# Designing an antibody against a plasmid stabilization system protein

The largely helical site on this Bacteroidia plasmid stabilization system protein posed a mixed chemical problem. Aromatic and aliphatic side chains, which favor burial, lay among charged ones, which give up water reluctantly unless offered a polar partner. Nothing was measured at the bench; every structure and binding effect here was predicted.

Target sequence: MRKIVWNKYARLDYYKNIDYLLENWDETVTQNFVDAVNKIIEVLKKGQFDFQNTNITNIRRVVLTRQITLFYKTEDHSVELLRFWNNYQNPEQMNI

Starting antibody Fv: VH: QITLKESGPTLVKPTQTLTLTCTFSGFSFSTEFVRLSWIRQPPGKALEWLASITRNDNKFYNPSLKSRLTVTKDTSKNQVVLTMTNMDPVDTATYYCARVRNLGPHYWGQGTLVTVSS VL: DIQMTQSPSSLSTSVGDRVTITCRASQDIRVALAWYQQKPGKAPKLLIYDADTLQSGVASRFSGSGSGTDFTFTISSLQPEDVATYFCQQLSSYLMTFGQGTKLEIK

Modelled complex:
């Protein structure tokens, strides 16, 4: 089992993405994101599988939902969550 | 500076419908996303979230109260309105309007006490 | 729904004492927890988020710790102005839920 560490930016990204999804998508899309995060965390804890490589050593990525991609860093006994990246820019930014 | 103010009746009879209005100001829209939420607190008891509404008119309700709640907004008046049906004395509480960011309320109105009695 | 349980329900202690309040979540919420202070007749004030991160302008005697399901709020040296009710909120679900509160009094 690998230890999961939430980087400061990943913590902030999680909250901001939920706010974004609730405002610009809907409750169903938002719940899907929450569920996907929980599922991916369990997979990463087990340590039997890692998702796609990036061009940076030990940094991996996984699409969680259509809207959000997780970037994480692997070590021997730990995984550091780095960013929950919004794949879509909100075209409604002026409405905020 | 962000302000929120609750208004509506302070006394409601059992079975009646409560309508509360939150009037807000001081938003210059930032890059951060925002929800307006209704939260109540019975005297001496825990806060209970009731409903939220976003700028894009998405609405969310406390599942245990959903059948009794409606939240709407009027953007031309900077108002959010809560309607709660079939009031009962156990619904006596201070009702707050709050601006929620990062899943928690950061700005609160002063609250309005609503008493439900015969 | 994620249920939040606090203990103790009330606490009476002396100025200068260390105060400890606990909050338990019904499921793993990682570090997604906030602590609030509510003085009588006032709206709550956010003190701490992410279990241990102090909100801007909040005194350094307040702190938080914990992860998963068990969380602790601490006042390192109680001041007279800290008399209030304190409660937690989970930040893991947008369906907001709060602890029932701990009333803090001075002997």

Numbering runs sequentially along each chain. Antibody residues are marked VH or VL, and unmarked residues belong to the target. Each variant was built from the incumbent, the best design so far, and compared with it.

Variant 1. Consider VH phenylalanine 60 to lysine, VH leucine 103 to tryptophan and VL arginine 30 to phenylalanine. Together they hurt predicted binding badly. In the incumbent, VH Phe60 lay against Leu22 and Glu27, VH Leu103 against Tyr15 and Ile18, and VL Arg30 against Trp6. The variant could not be placed reliably, so crowding by the tryptophan was only one possible cause.

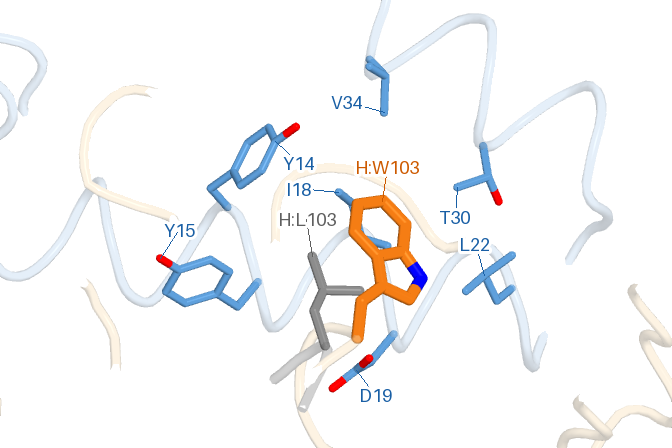
VH leucine 103 to tryptophan, overlaid on the incumbent's pose near target Tyr15 and Ile18, with the old side chain gray, the new one orange and target residues blue. In every panel, a dashed line is a polar contact in that particular model; the text goes by what most predictions agree on, which may be fewer bonds.

Variant 2. Changing VH phenylalanine 33 to valine, VH asparagine 102 to glutamine and VL alanine 32 to leucine left a weaker predicted binder. VH Val33 touched Glu23 in place of Asp19 and Tyr20, and VH Gln102 kept Tyr15 but lost a backbone hydrogen bond to Asp19. VL Leu32 reached Tyr14 as well as Tyr15. These mixed changes singled out no culprit.

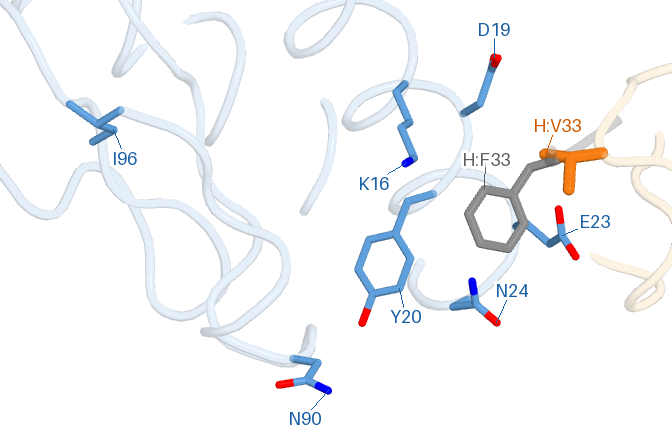
VH phenylalanine 33 to valine, near target Asp19, Tyr20 and Glu23.

Variant 3. So, VH phenylalanine 29 to tyrosine, VH asparagine 58 to lysine and VL aspartate 52 to glutamine versus the incumbent: predicted binding was weaker. VH Asn58, in CDR-H2, had hydrogen-bonded to the backbone of Leu22, Glu23 and Trp25; lysine leaned on Glu23 and kept only the Trp25 bond. The other mutated positions made little or no contact, suggesting that the short amide suited this stretch of backbone better.

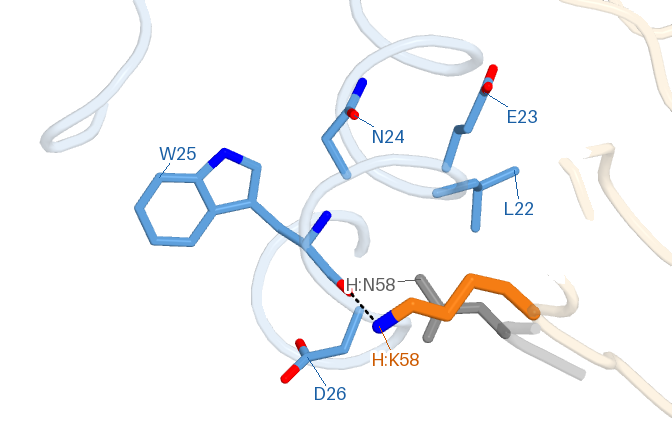
VH asparagine 58 to lysine, near target Leu22, Glu23 and Trp25.

Variant 4. When it came to VH asparagine 56 to threonine, VL aspartate 28 to tryptophan and VL tyrosine 94 to lysine, modelled binding got far worse. VH Asn56 had hydrogen-bonded to Glu23 and Asn24, while VL Asp28 only grazed Lys45. VL Tyr94, in CDR-L3, had covered Leu22, Glu27 and Thr30 and hydrogen-bonded to Glu27. No dependable structure emerged to show which loss mattered.

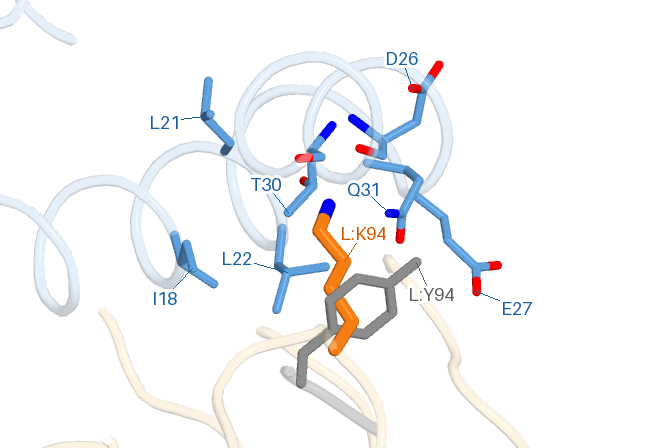
VL tyrosine 94 to lysine, overlaid on the incumbent's pose near target Leu22, Glu27 and Thr30.

Variant 5. Binding was assessed for VH leucine 103 to phenylalanine, VL aspartate 50 to glutamate and VL tyrosine 94 to asparagine; it was predicted to be far weaker. VL Asp50 had touched Arg11 and hydrogen-bonded to Tyr15. The new contacts were uncertain, but two suspects had recurred: a ring added at VH 103 and a ring removed at VL 94.

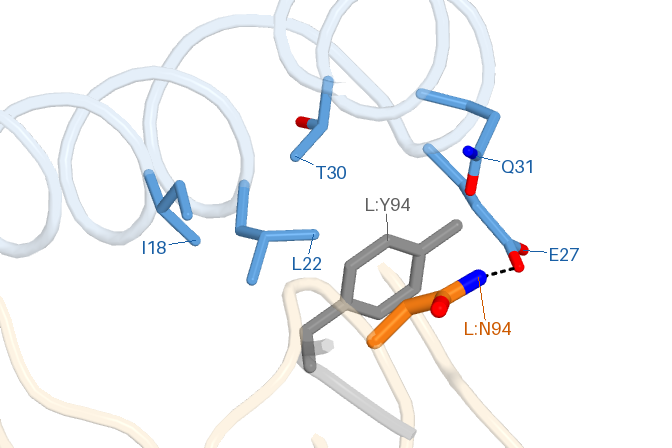
VL tyrosine 94 to asparagine, near target Leu22, Glu27 and Thr30.

Variant 6. Consider VH arginine 55 to valine, VH leucine 103 to tyrosine and VL leucine 91 to valine. They hurt predicted binding severely. VH Val55 offered Glu23 a backbone hydrogen bond where arginine had made a salt bridge. VH Tyr103 kept Tyr15 but lost Ile18, while VL Val91 still met Tyr15. Both the lost charge pairing and the poorer packing plausibly contributed.

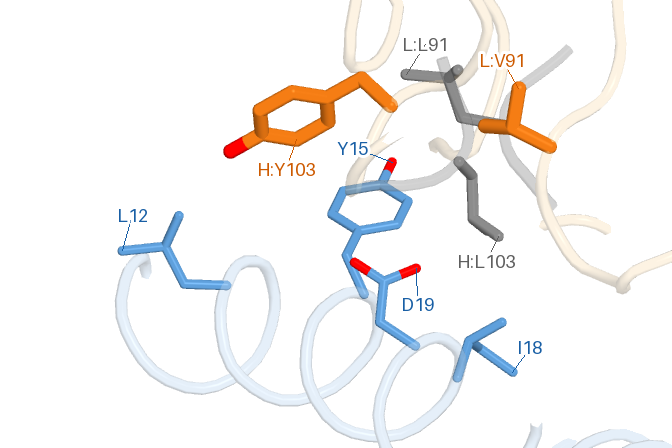
VH leucine 103 to tyrosine and VL leucine 91 to valine, near target Tyr15 and Ile18.

Variant 7. Changing VL arginine 30 to isoleucine and VL tyrosine 94 to histidine left a far weaker predicted binder. Its placement was too uncertain to follow the former contacts with Trp6 or the Leu22 patch. Every replacement of VL Tyr94 had accompanied a large loss, suggesting that its ring and hydroxyl mattered, although none was tested alone.

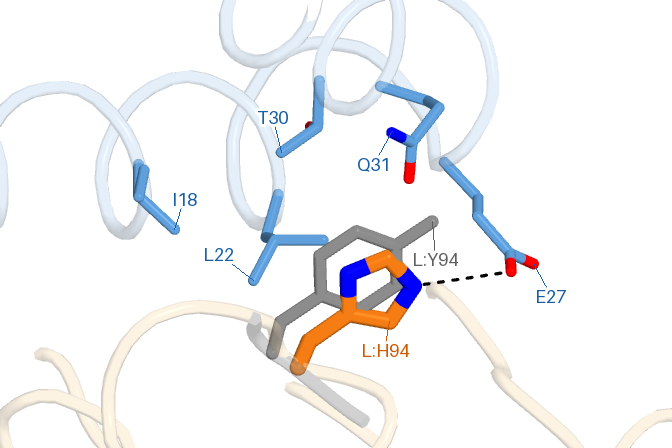
VL tyrosine 94 to histidine, near target Leu22, Glu27 and Thr30.

Variant 8. So, VH phenylalanine 29 to leucine, VH phenylalanine 33 to alanine and VH threonine 54 to serine versus the incumbent: computed binding was weaker. VH 29 stayed off the interface. VH Ala33 lost Tyr20 and scarcely reached Asp19, while VH Ser54 merely brushed Glu23, where threonine had rested. Trimming neighboring contacts together may have loosened this region.

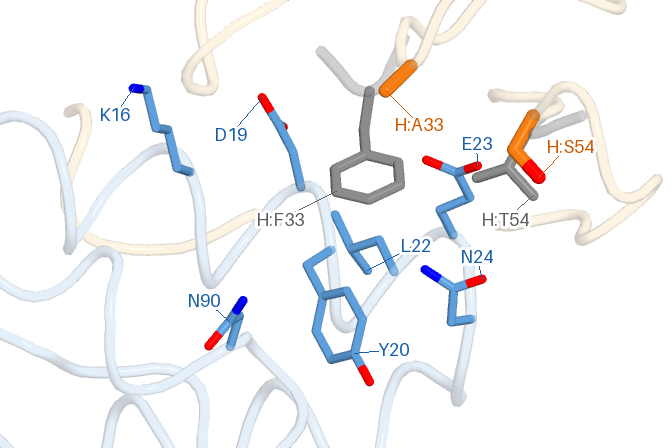
VH phenylalanine 33 to alanine and VH threonine 54 to serine, near target Asp19, Tyr20 and Glu23.

Variant 9. When it came to VH asparagine 102 to glutamine, VL arginine 30 to asparagine and VL alanine 32 to leucine, predicted binding got better, and this became the incumbent. VL Leu32, in CDR-L1, spanned Trp6, Tyr14 and Tyr15, where alanine had met only Tyr15. VL Asn30 kept Trp6, VL Asp50 gained a salt bridge to Arg11, and VH Gln102 again lost the Asp19 bond. Covering the aromatic cluster probably helped, but variant 2 shared the leucine and glutamine, so the accompanying mutation evidently mattered.

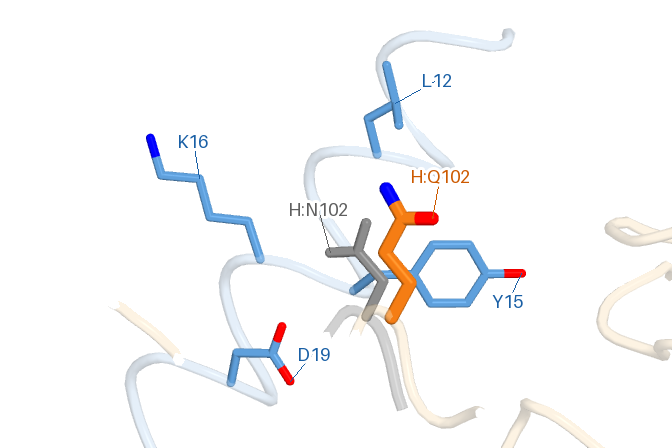
VH asparagine 102 to glutamine, near target Tyr15 and Asp19.

Variant 10. Binding was assessed for VH threonine 54 to asparagine and VH asparagine 56 to aspartate; it was predicted to be far weaker. VH Asn54 still touched Glu23, but VH Asp56 gave up the amide's hydrogen bonds and set a negative charge beside that glutamate. Aspartate resembles asparagine in shape but lacks its side-chain donor, so repulsion and lost bonding were the likely causes.

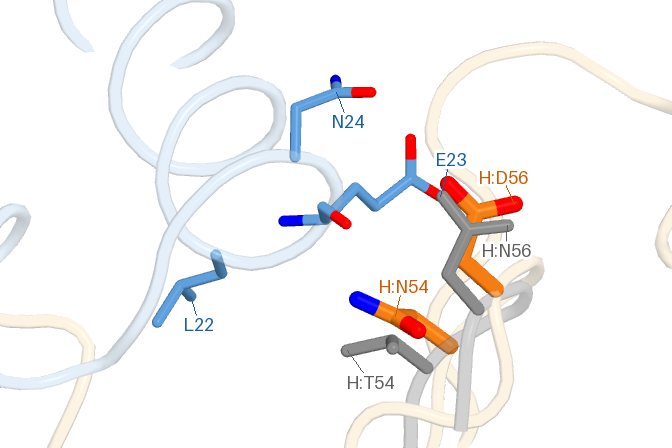
VH asparagine 56 to aspartate and VH threonine 54 to asparagine, near target Glu23 and Asn24.

Variant 11. Consider VH phenylalanine 33 to alanine, VH glutamine 102 to serine and VL leucine 32 to phenylalanine. They left predicted binding about the same and were not kept. VL Phe32 covered the same aromatic cluster, and VH Ser102 regained the backbone bond to Asp19. VH Ala33 shed most of its packing, and hydrogen bonds from VL to Tyr14 and Glu27 disappeared. Gains and losses may have cancelled.

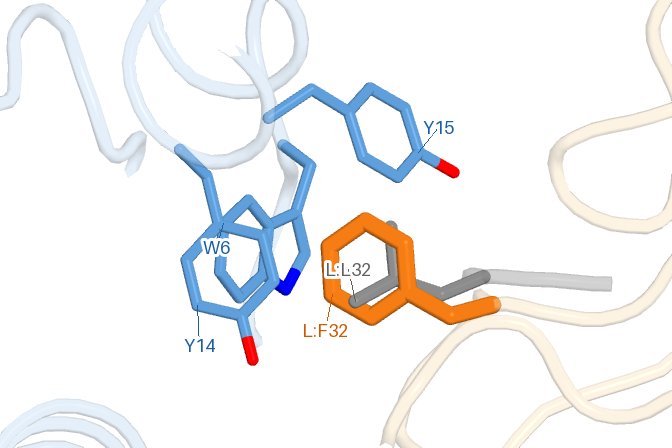
VL leucine 32 to phenylalanine, near target Trp6, Tyr14 and Tyr15.

Variant 12. Changing VH phenylalanine 60 to leucine and VH leucine 103 to glutamine left a stronger predicted binder, which became the incumbent. VH Leu60 still met Leu22 and Glu27, and VH Gln103 still met Tyr15 and Ile18, so their own contacts did not explain the gain. However, VL Tyr94 newly reached Ile18 and Val34. Perhaps the smaller leucine or the flexible glutamine let that ring settle closer.

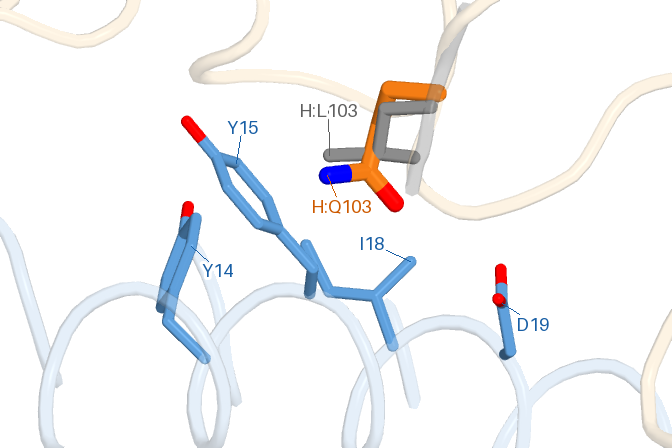
VH leucine 103 to glutamine, near target Tyr15 and Ile18.

Variant 13. So, VH phenylalanine 33 to valine, VL serine 92 to leucine and VL serine 93 to asparagine versus the incumbent: predicted binding was about equal, and the incumbent stayed. VH Val33 lost Tyr20 but retained Asp19 and Glu23. VL Leu92 added packing against Tyr14 while keeping its backbone hydrogen bond there, and VL Asn93 skimmed Gln31 and Val34, where serine had made no steady contact.

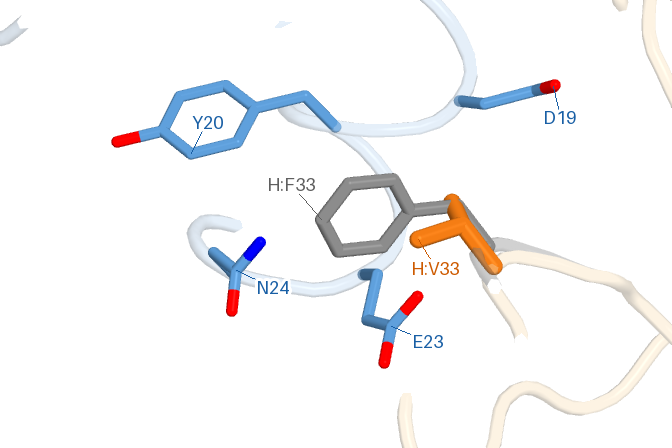
VH phenylalanine 33 to valine, near target Asp19, Tyr20 and Glu23.

Variant 14. When it came to just VL serine 92 to leucine and VL serine 93 to asparagine, modelled binding stayed about where it was, and neither was kept. The added Tyr14 packing again came with VL Tyr94 losing its packing against Gln31. Comparison with variant 13 implied that the ring of VH Phe33 was dispensable in this background.

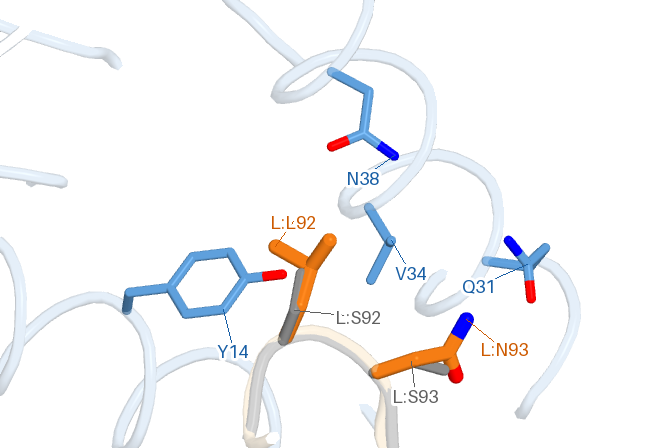
VL serine 92 to leucine and VL serine 93 to asparagine, near target Tyr14, Gln31 and Val34.

Variant 15. Binding was assessed for VH leucine 60 to valine, VL leucine 32 to methionine and VL serine 92 to histidine; it was predicted to roughly match the incumbent, which stayed. VH Val60 lost Leu22, VL Met32 preserved leucine's contacts, and VL His92 added packing and a side-chain hydrogen bond to Tyr14. Extra contacts again brought no net benefit.

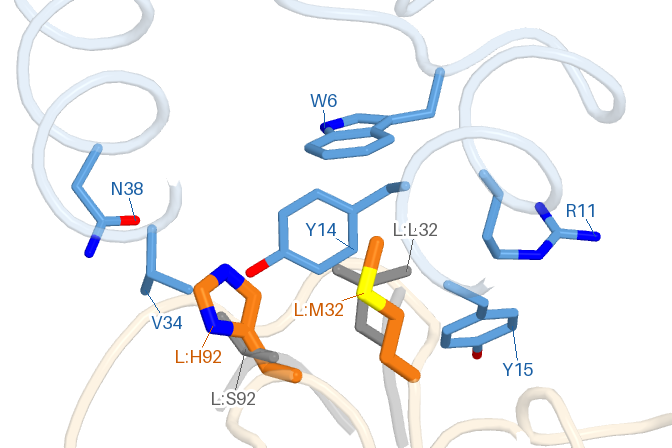
VL leucine 32 to methionine and VL serine 92 to histidine, near target Trp6, Arg11, Tyr14 and Tyr15.

The best design overall was variant 12, predicted to bind far better than the start through a confidently modelled interface. It carried VH Gln102, VL Asn30 and VL Leu32 from variant 9, plus VH Leu60 and VH Gln103.

Final sequence: VH: QITLKESGPTLVKPTQTLTLTCTFSGFSFSTEFVRLSWIRQPPGKALEWLASITRNDNKLYNPSLKSRLTVTKDTSKNQVVLTMTNMDPVDTATYYCARVRQQGPHYWGQGTLVTVSS VL: DIQMTQSPSSLSTSVGDRVTITCRASQDINVLLAWYQQKPGKAPKLLIYDADTLQSGVASRFSGSGSGTDFTFTISSLQPEDVATYFCQQLSSYLMTFGQGTKLEIK

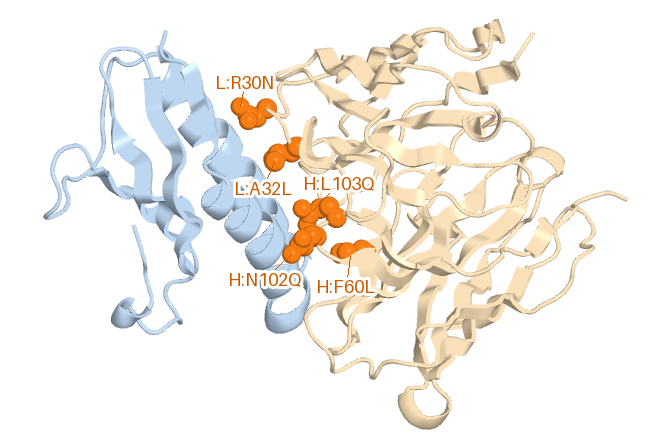
The final complex, with the target pale blue, the antibody pale orange and side chains that differ from the start as orange spheres.

The predictions favored a sizeable hydrophobic residue at VL 32, over Trp6, Tyr14 and Tyr15; variants carrying phenylalanine or methionine matched those with leucine. They favored tyrosine at VL 94, packing around Ile18 and Leu22 and hydrogen-bonding to Glu27 and Gln31, with leucine at VH 60 and glutamine at VH 103 nearby. Along the acidic stretch, the preferred design paired VH Arg35, never varied, with Asp19 and VH Arg55 with Glu23, while the amides of VH Asn56 and VH Asn58 held the target backbone. VL 92, which bonded through its own backbone, tolerated different side chains.

The predictions argued against an acid beside Glu23, removal of the CDR-H2 arginine or amides, an aromatic ring at VH 103, and replacement of VL Tyr94. Because those mutations came in groups, each warning remained an inference.